User: The target is an archaeal DUF3368 domain-containing protein.

Target sequence: MIVLDTDFFSSFFKIVRLDLILDVTGEERLVIPETVYDELKRTSFFDEILLKMAFSEDEVSEERYILVKKVDLSICDNFIDLKEITSLGKGELGCIVLAKEHGAVILISDRHARQIARDKKLKAISIPTFLLRYKRERKISVEEVKGIIKDLREKDFYAFSKEVEEELLR

Starting minibinder: MSEKEKELEKFLDSNLDLIKELQFDAEQHANGLSPVPAWFTEEEVEELYERRKEAFRKRFPGVDPELFDEEFEKQ

All structures and binding effects here are computed, and none has been tested experimentally.

The first mutant is K20M+F40M. Binder helix residue K20 grazes target R118, and loop residue F40 rests against target R136. Might this mutant be expected to bind more poorly?

Model: No; binding should be similar, so the start remains the running best. M20 has no lasting contact, while M40 touches target L132 and R136. Methionine seems a passable hydrophobic substitute at 40.

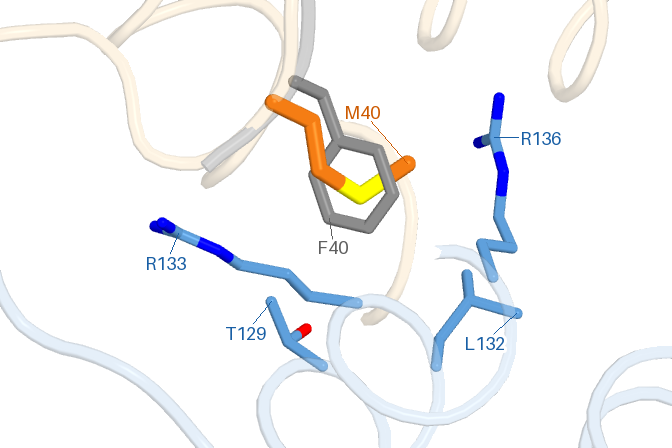
F40M near target T129, L132, R133 and R136, with the old side chain gray, the new orange and target residues blue. In every panel, a dashed line is a polar contact in that particular model; a bond that most other predictions lack is treated as absent in the text.

User: In the binder's first helix, E21 forms a salt bridge with target R114 and hydrogen bonds with S126 and T129. Would E21D tighten or loosen the predicted grip?

Model: Neither, likely, and it is not kept. D21 retains those partners and adds target R118 but loses the bond to S126's backbone, perhaps an even trade.

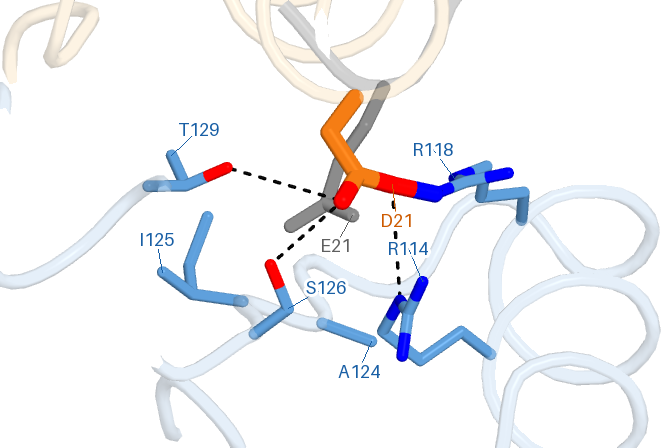
E21D near target R114, R118, S126 and T129.

User: E21V+E44R changes that same glutamate and second-helix E44, which pairs with target R136. Does it impair modeled binding?

Model: Yes, predicted binding is severely impaired. No reliable pose emerges, but removing acids that face target arginines, and adding a positive charge, plausibly spoils the charge match.

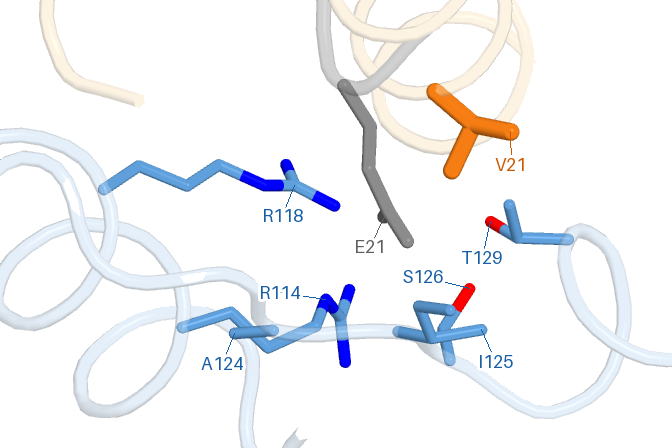
E21V near target R114, R118, S126 and T129.

User: The binder's second-helix R51 pairs with target E167 and lies against the like-charged R170. Might R51E be expected to bind more poorly?

Model: Yes, poorer binding is expected. The binder's placement becomes uncertain; repulsion from target E167 may outweigh any attraction to R170.

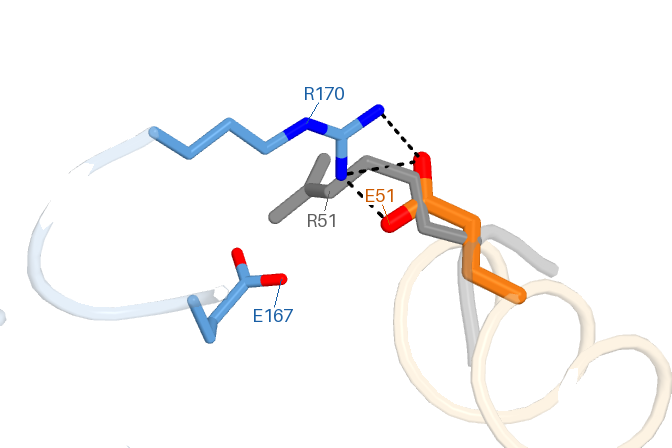
R51E near target E167 and R170.

User: Binder helix residue L18 touches target L132, and loop residue V36 brushes target K123. Would L18P+V36I tighten or loosen the modeled grip?

Model: Loosen it, the prediction says, with no dependable pose. Proline may disrupt the helix, though its effect is not separated from V36I.

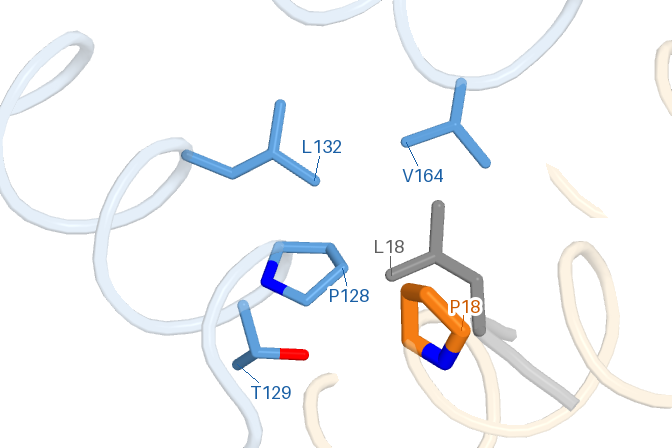
L18P near target P128, T129, L132 and V164.

User: E21D+V36T shortens the binder acid facing target R114 and alters the loop beside target K123. Does it impair predicted binding?

Model: No, it improves predicted binding and becomes the running best. D21 pairs with target R114 and R118 and hydrogen-bonds to S126 and T129, while T36 only skims K123. Binder W39 also gains target F130. Since E21D alone was neutral, V36T or the combination seems responsible, though T36's contacts do not explain why.

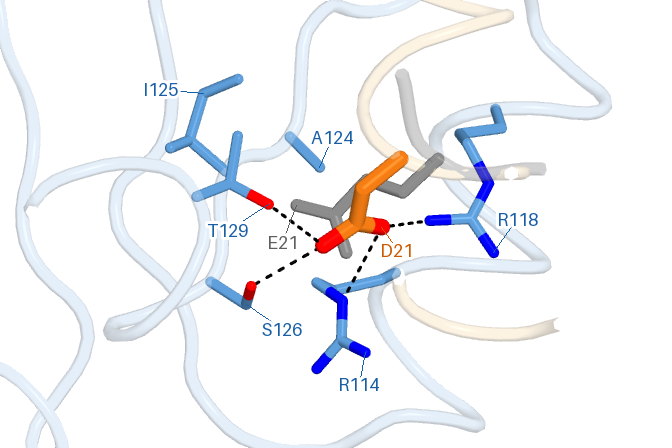
E21D beside target R114, R118, S126 and T129.

User: Binder D25, in the first helix, pairs with target K123, as R51 does with target E167. Might D25Y+R51Y be expected to bind more poorly?

Model: Yes, far poorer binding is expected, and the binder cannot be placed reliably. Neutral tyrosines cannot replace those salt bridges, a likely cause, though either swap could dominate.

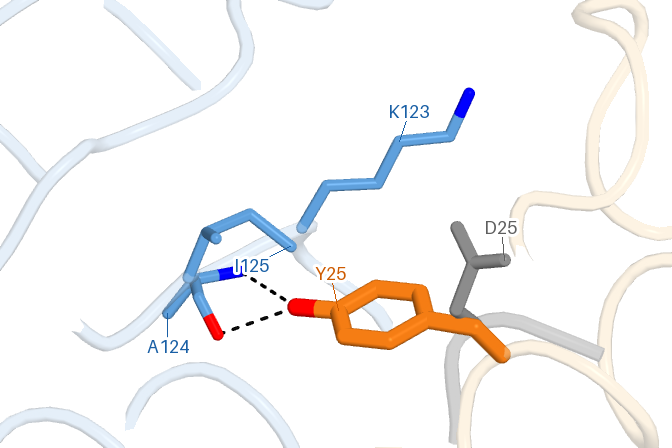
D25Y near target K123, A124 and I125.

User: Binder helix residue F24 lies against target R118 and K121, while F40 now meets target T129, L132 and R133. Would F24V+F40P tighten or loosen the predicted grip?

Model: Loosen it greatly, in the model. V24 keeps only target R118, P40 has no stable contact, and binder W39 leaves target I125 and F130. Lost aromatic bulk and a reshaped loop may both contribute.

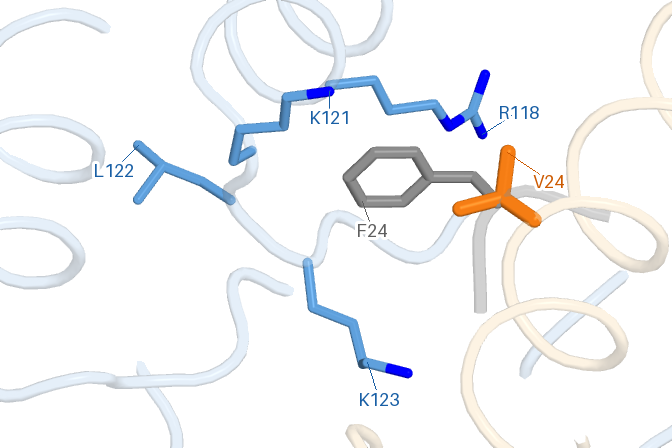
F24V near target R118, K121, L122 and K123.

User: The binder's second-helix R52 forms salt bridges with target E166 and E167. Does R52L impair modeled binding?

Model: No; predicted binding is left intact, and the running best stands. L52 merely grazes target E163, while binder L18 gains target P128 and T129. Those bridges may be dispensable, or offset by the shifted packing.

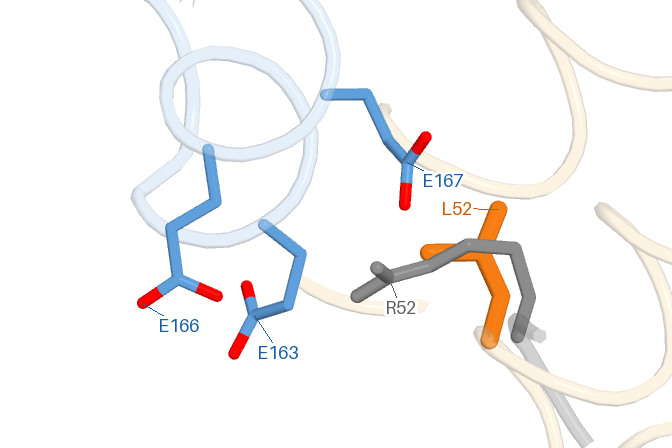
R52L near target E163, E166 and E167.

User: Binder loop residue W39 nestles among target V105, I125, F130, R133 and Y134, and R52 still pairs with target E166 and E167. Might W39Y+R52K be expected to bind more poorly?

Model: Yes, poorer binding is expected. Y39 touches target I125, T129 and R133 but loses V105, F130 and Y134; K52 still pairs with E167. Since position 52 tolerated leucine, the smaller ring at 39 is the likelier cause, though unproven.

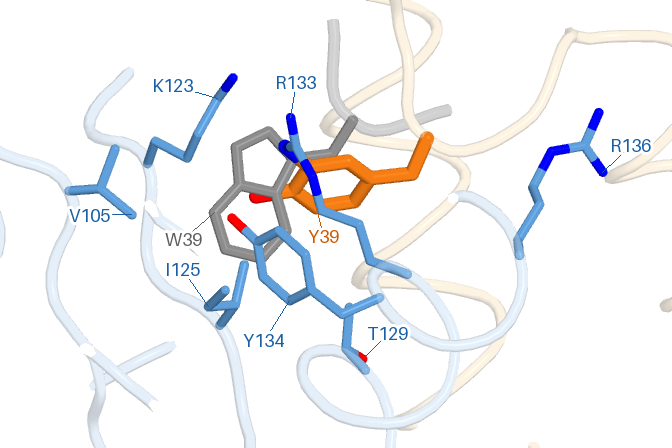
W39Y near target V105, I125, T129, R133 and Y134.

User: In the binder's first helix, N15 touches target E163, and F24 touches target R118 and K121. Would N15S+F24H tighten or loosen the modeled grip?

Model: Tighten it, by prediction, making this the running best. S15 hardly reaches target E163, while H24 preserves the ring's contacts and hydrogen-bonds to target L122's backbone. A polar ring may suit this spot, but neither swap is tested alone.

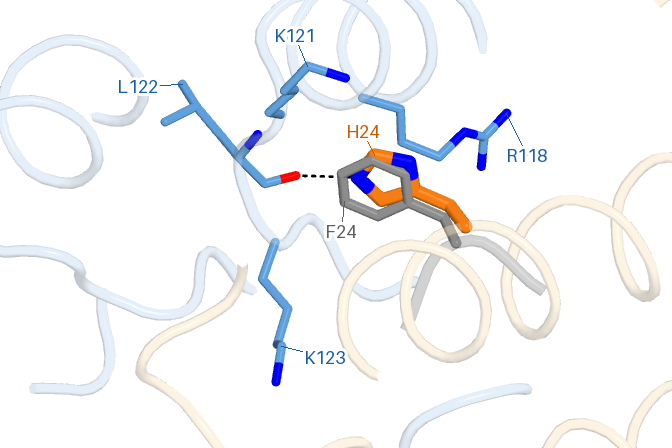
F24H near target R118, K121, L122 and K123.

User: Binder L18 sits against target L132 and E167, and E44 pairs with target R136. Does L18F+E44G impair predicted binding?

Model: Yes, predicted binding is badly impaired, with no trustworthy pose. Phenylalanine might crowd the interface, while glycine removes a salt bridge and could destabilize the second helix.

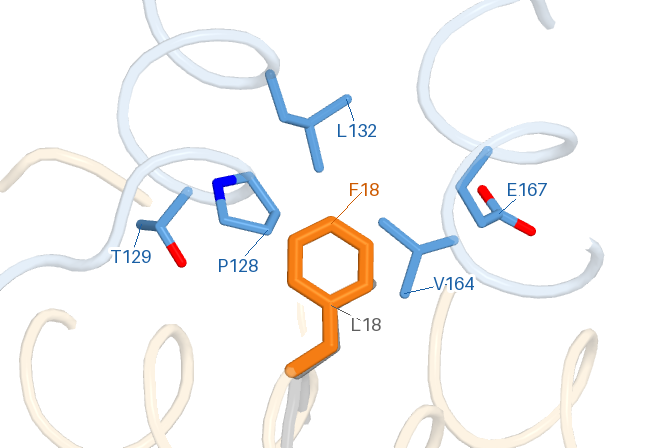
L18F near target P128, T129, L132 and E167.

User: The binder's first-helix Q28 touches target K121 and hydrogen-bonds to its backbone. Might Q28L be expected to bind more poorly?

Model: No; it should bind better, and becomes the running best. L28 gives up the hydrogen bond but lies against target K121 and K123, and binder P35 also reaches K123. The lysines' long hydrocarbon stems probably offer leucine a good surface.

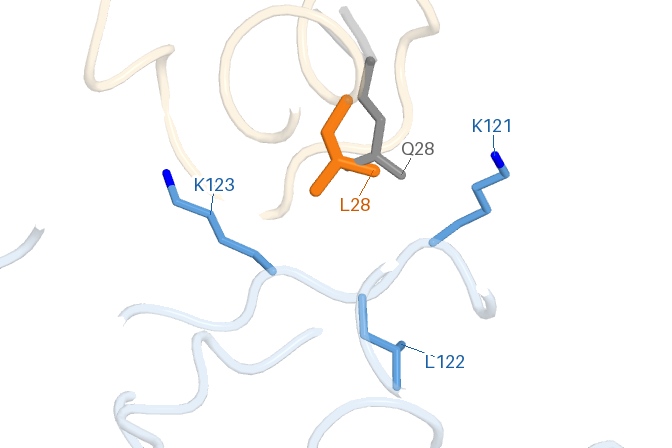
Q28L near target K121, L122 and K123.

User: Binder D25 pairs with target K123, and the backbone of loop residue A38 hydrogen-bonds to target R133. Would D25E+A38V tighten or loosen the predicted grip?

Model: Loosen it, in the model. E25 switches to target R133, while V38 keeps its backbone bond and touches target E137. Binder P35 and W39 also leave K123, so losing hold of that target lysine may be the cost.

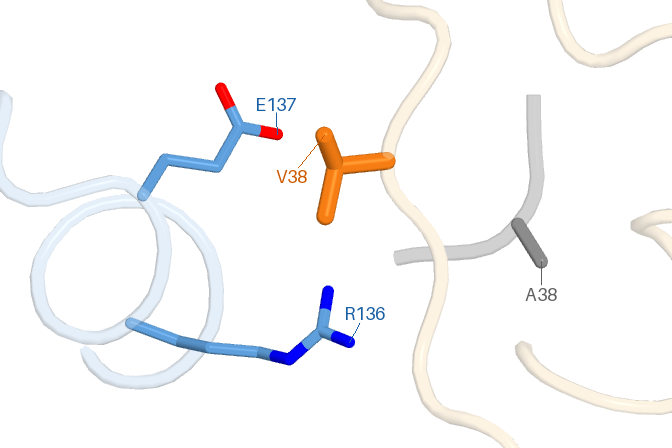
A38V near target R136 and E137, with the old binder laid onto the new pose.

User: Binder D21 bridges target R114 and R118 and hydrogen-bonds to S126 and T129. Does D21H impair modeled binding?

Model: Yes, predicted binding falls sharply. H21 hydrogen-bonds to target R118, T129 and A124's backbone, but the salt bridges vanish. Negative charge appears to be what this site needs.

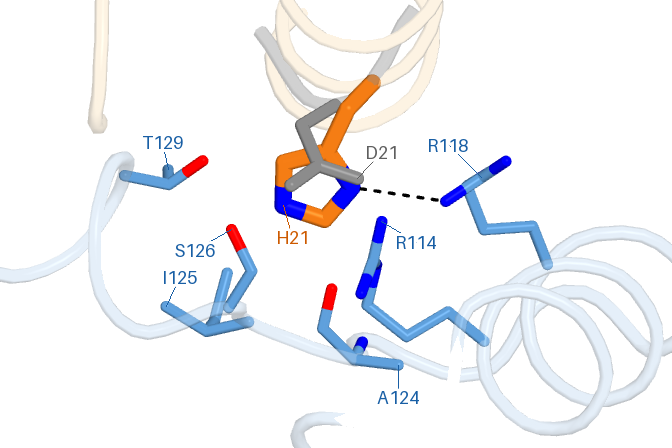
D21H near target R114, R118, A124 and T129.

User: Binder loop residue L33 rests on target K121, and R51 meets target E167 and R170. Might L33R+R51T be expected to bind more poorly?

Model: Yes, poorer binding is expected. R33 only brushes target K121, and T51 touches target R170 without bridging to E167. Either loss could matter, and the latter fits the R51E result.

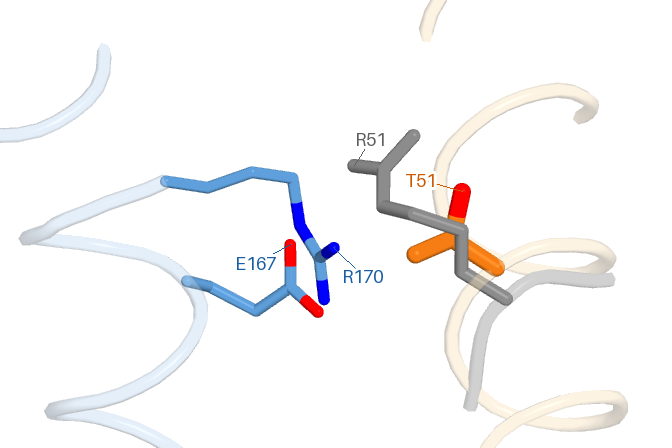
R51T near target E167 and R170.

User: In the binder's second helix, L48 touches target E167, while R59 has no consistent partner. Would L48W+R59E tighten or loosen the modeled grip?

Model: It is predicted to loosen it greatly. W48 hydrogen-bonds to target E167 and E59 pairs with target K162, while binder L18 loses E167. These contacts do not explain so large a drop.

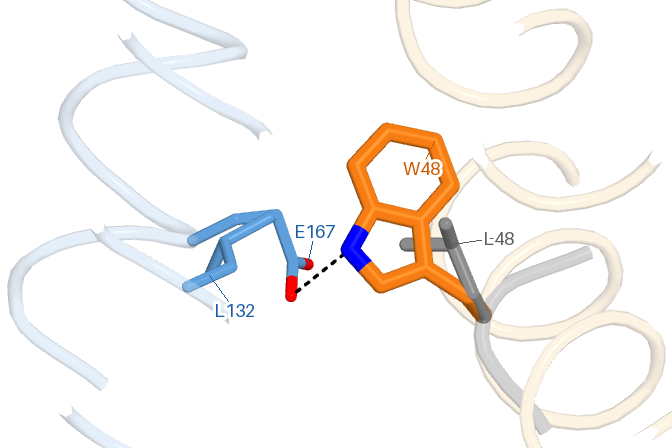
L48W near target L132 and E167.

User: Which design is best overall?

Model: The one carrying N15S+E21D+F24H+Q28L+V36T. Its interface is confidently modeled, and it is predicted to bind far better than the start.

Final sequence: MSEKEKELEKFLDSSLDLIKDLQHDAELHANGLSPTPAWFTEEEVEELYERRKEAFRKRFPGVDPELFDEEFEKQ

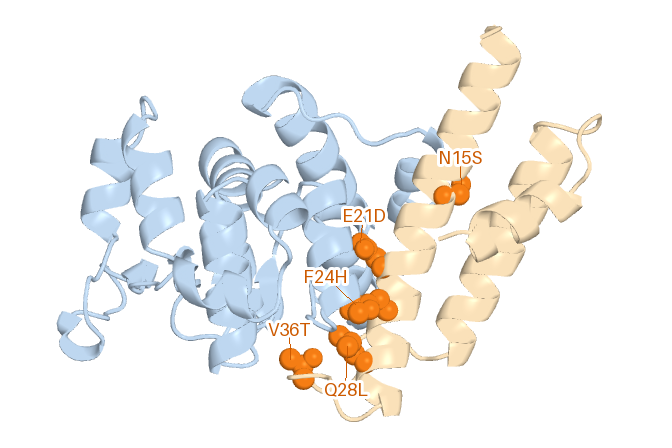
The final complex, with the target pale blue, the binder pale orange and side chains that differ from the start as orange spheres.

User: What does this target want from a binder?

Model: The predictions favor an acid at binder position 21, facing target R114, R118, S126 and T129, and leucine at 28 along target K121 and K123. They also favor arginine over glutamate at 51, opposite target E167. Single swaps support each of these.

Less certainly, combined swaps favor a hydrogen-bonding ring at binder position 24, aspartate at 25 for target K123, and glutamate at 44 for target R136. Hydrophobic packing appears best served by leucines at 18 and 33, tryptophan at 39 beside target I125 and R133, and phenylalanine or methionine at 40. Positions 20 and 52 seem more tolerant.

The predictions disfavor removing or reversing the key charges, and mutants that put proline or glycine into the contacting segments or larger aromatics at 18 or 48.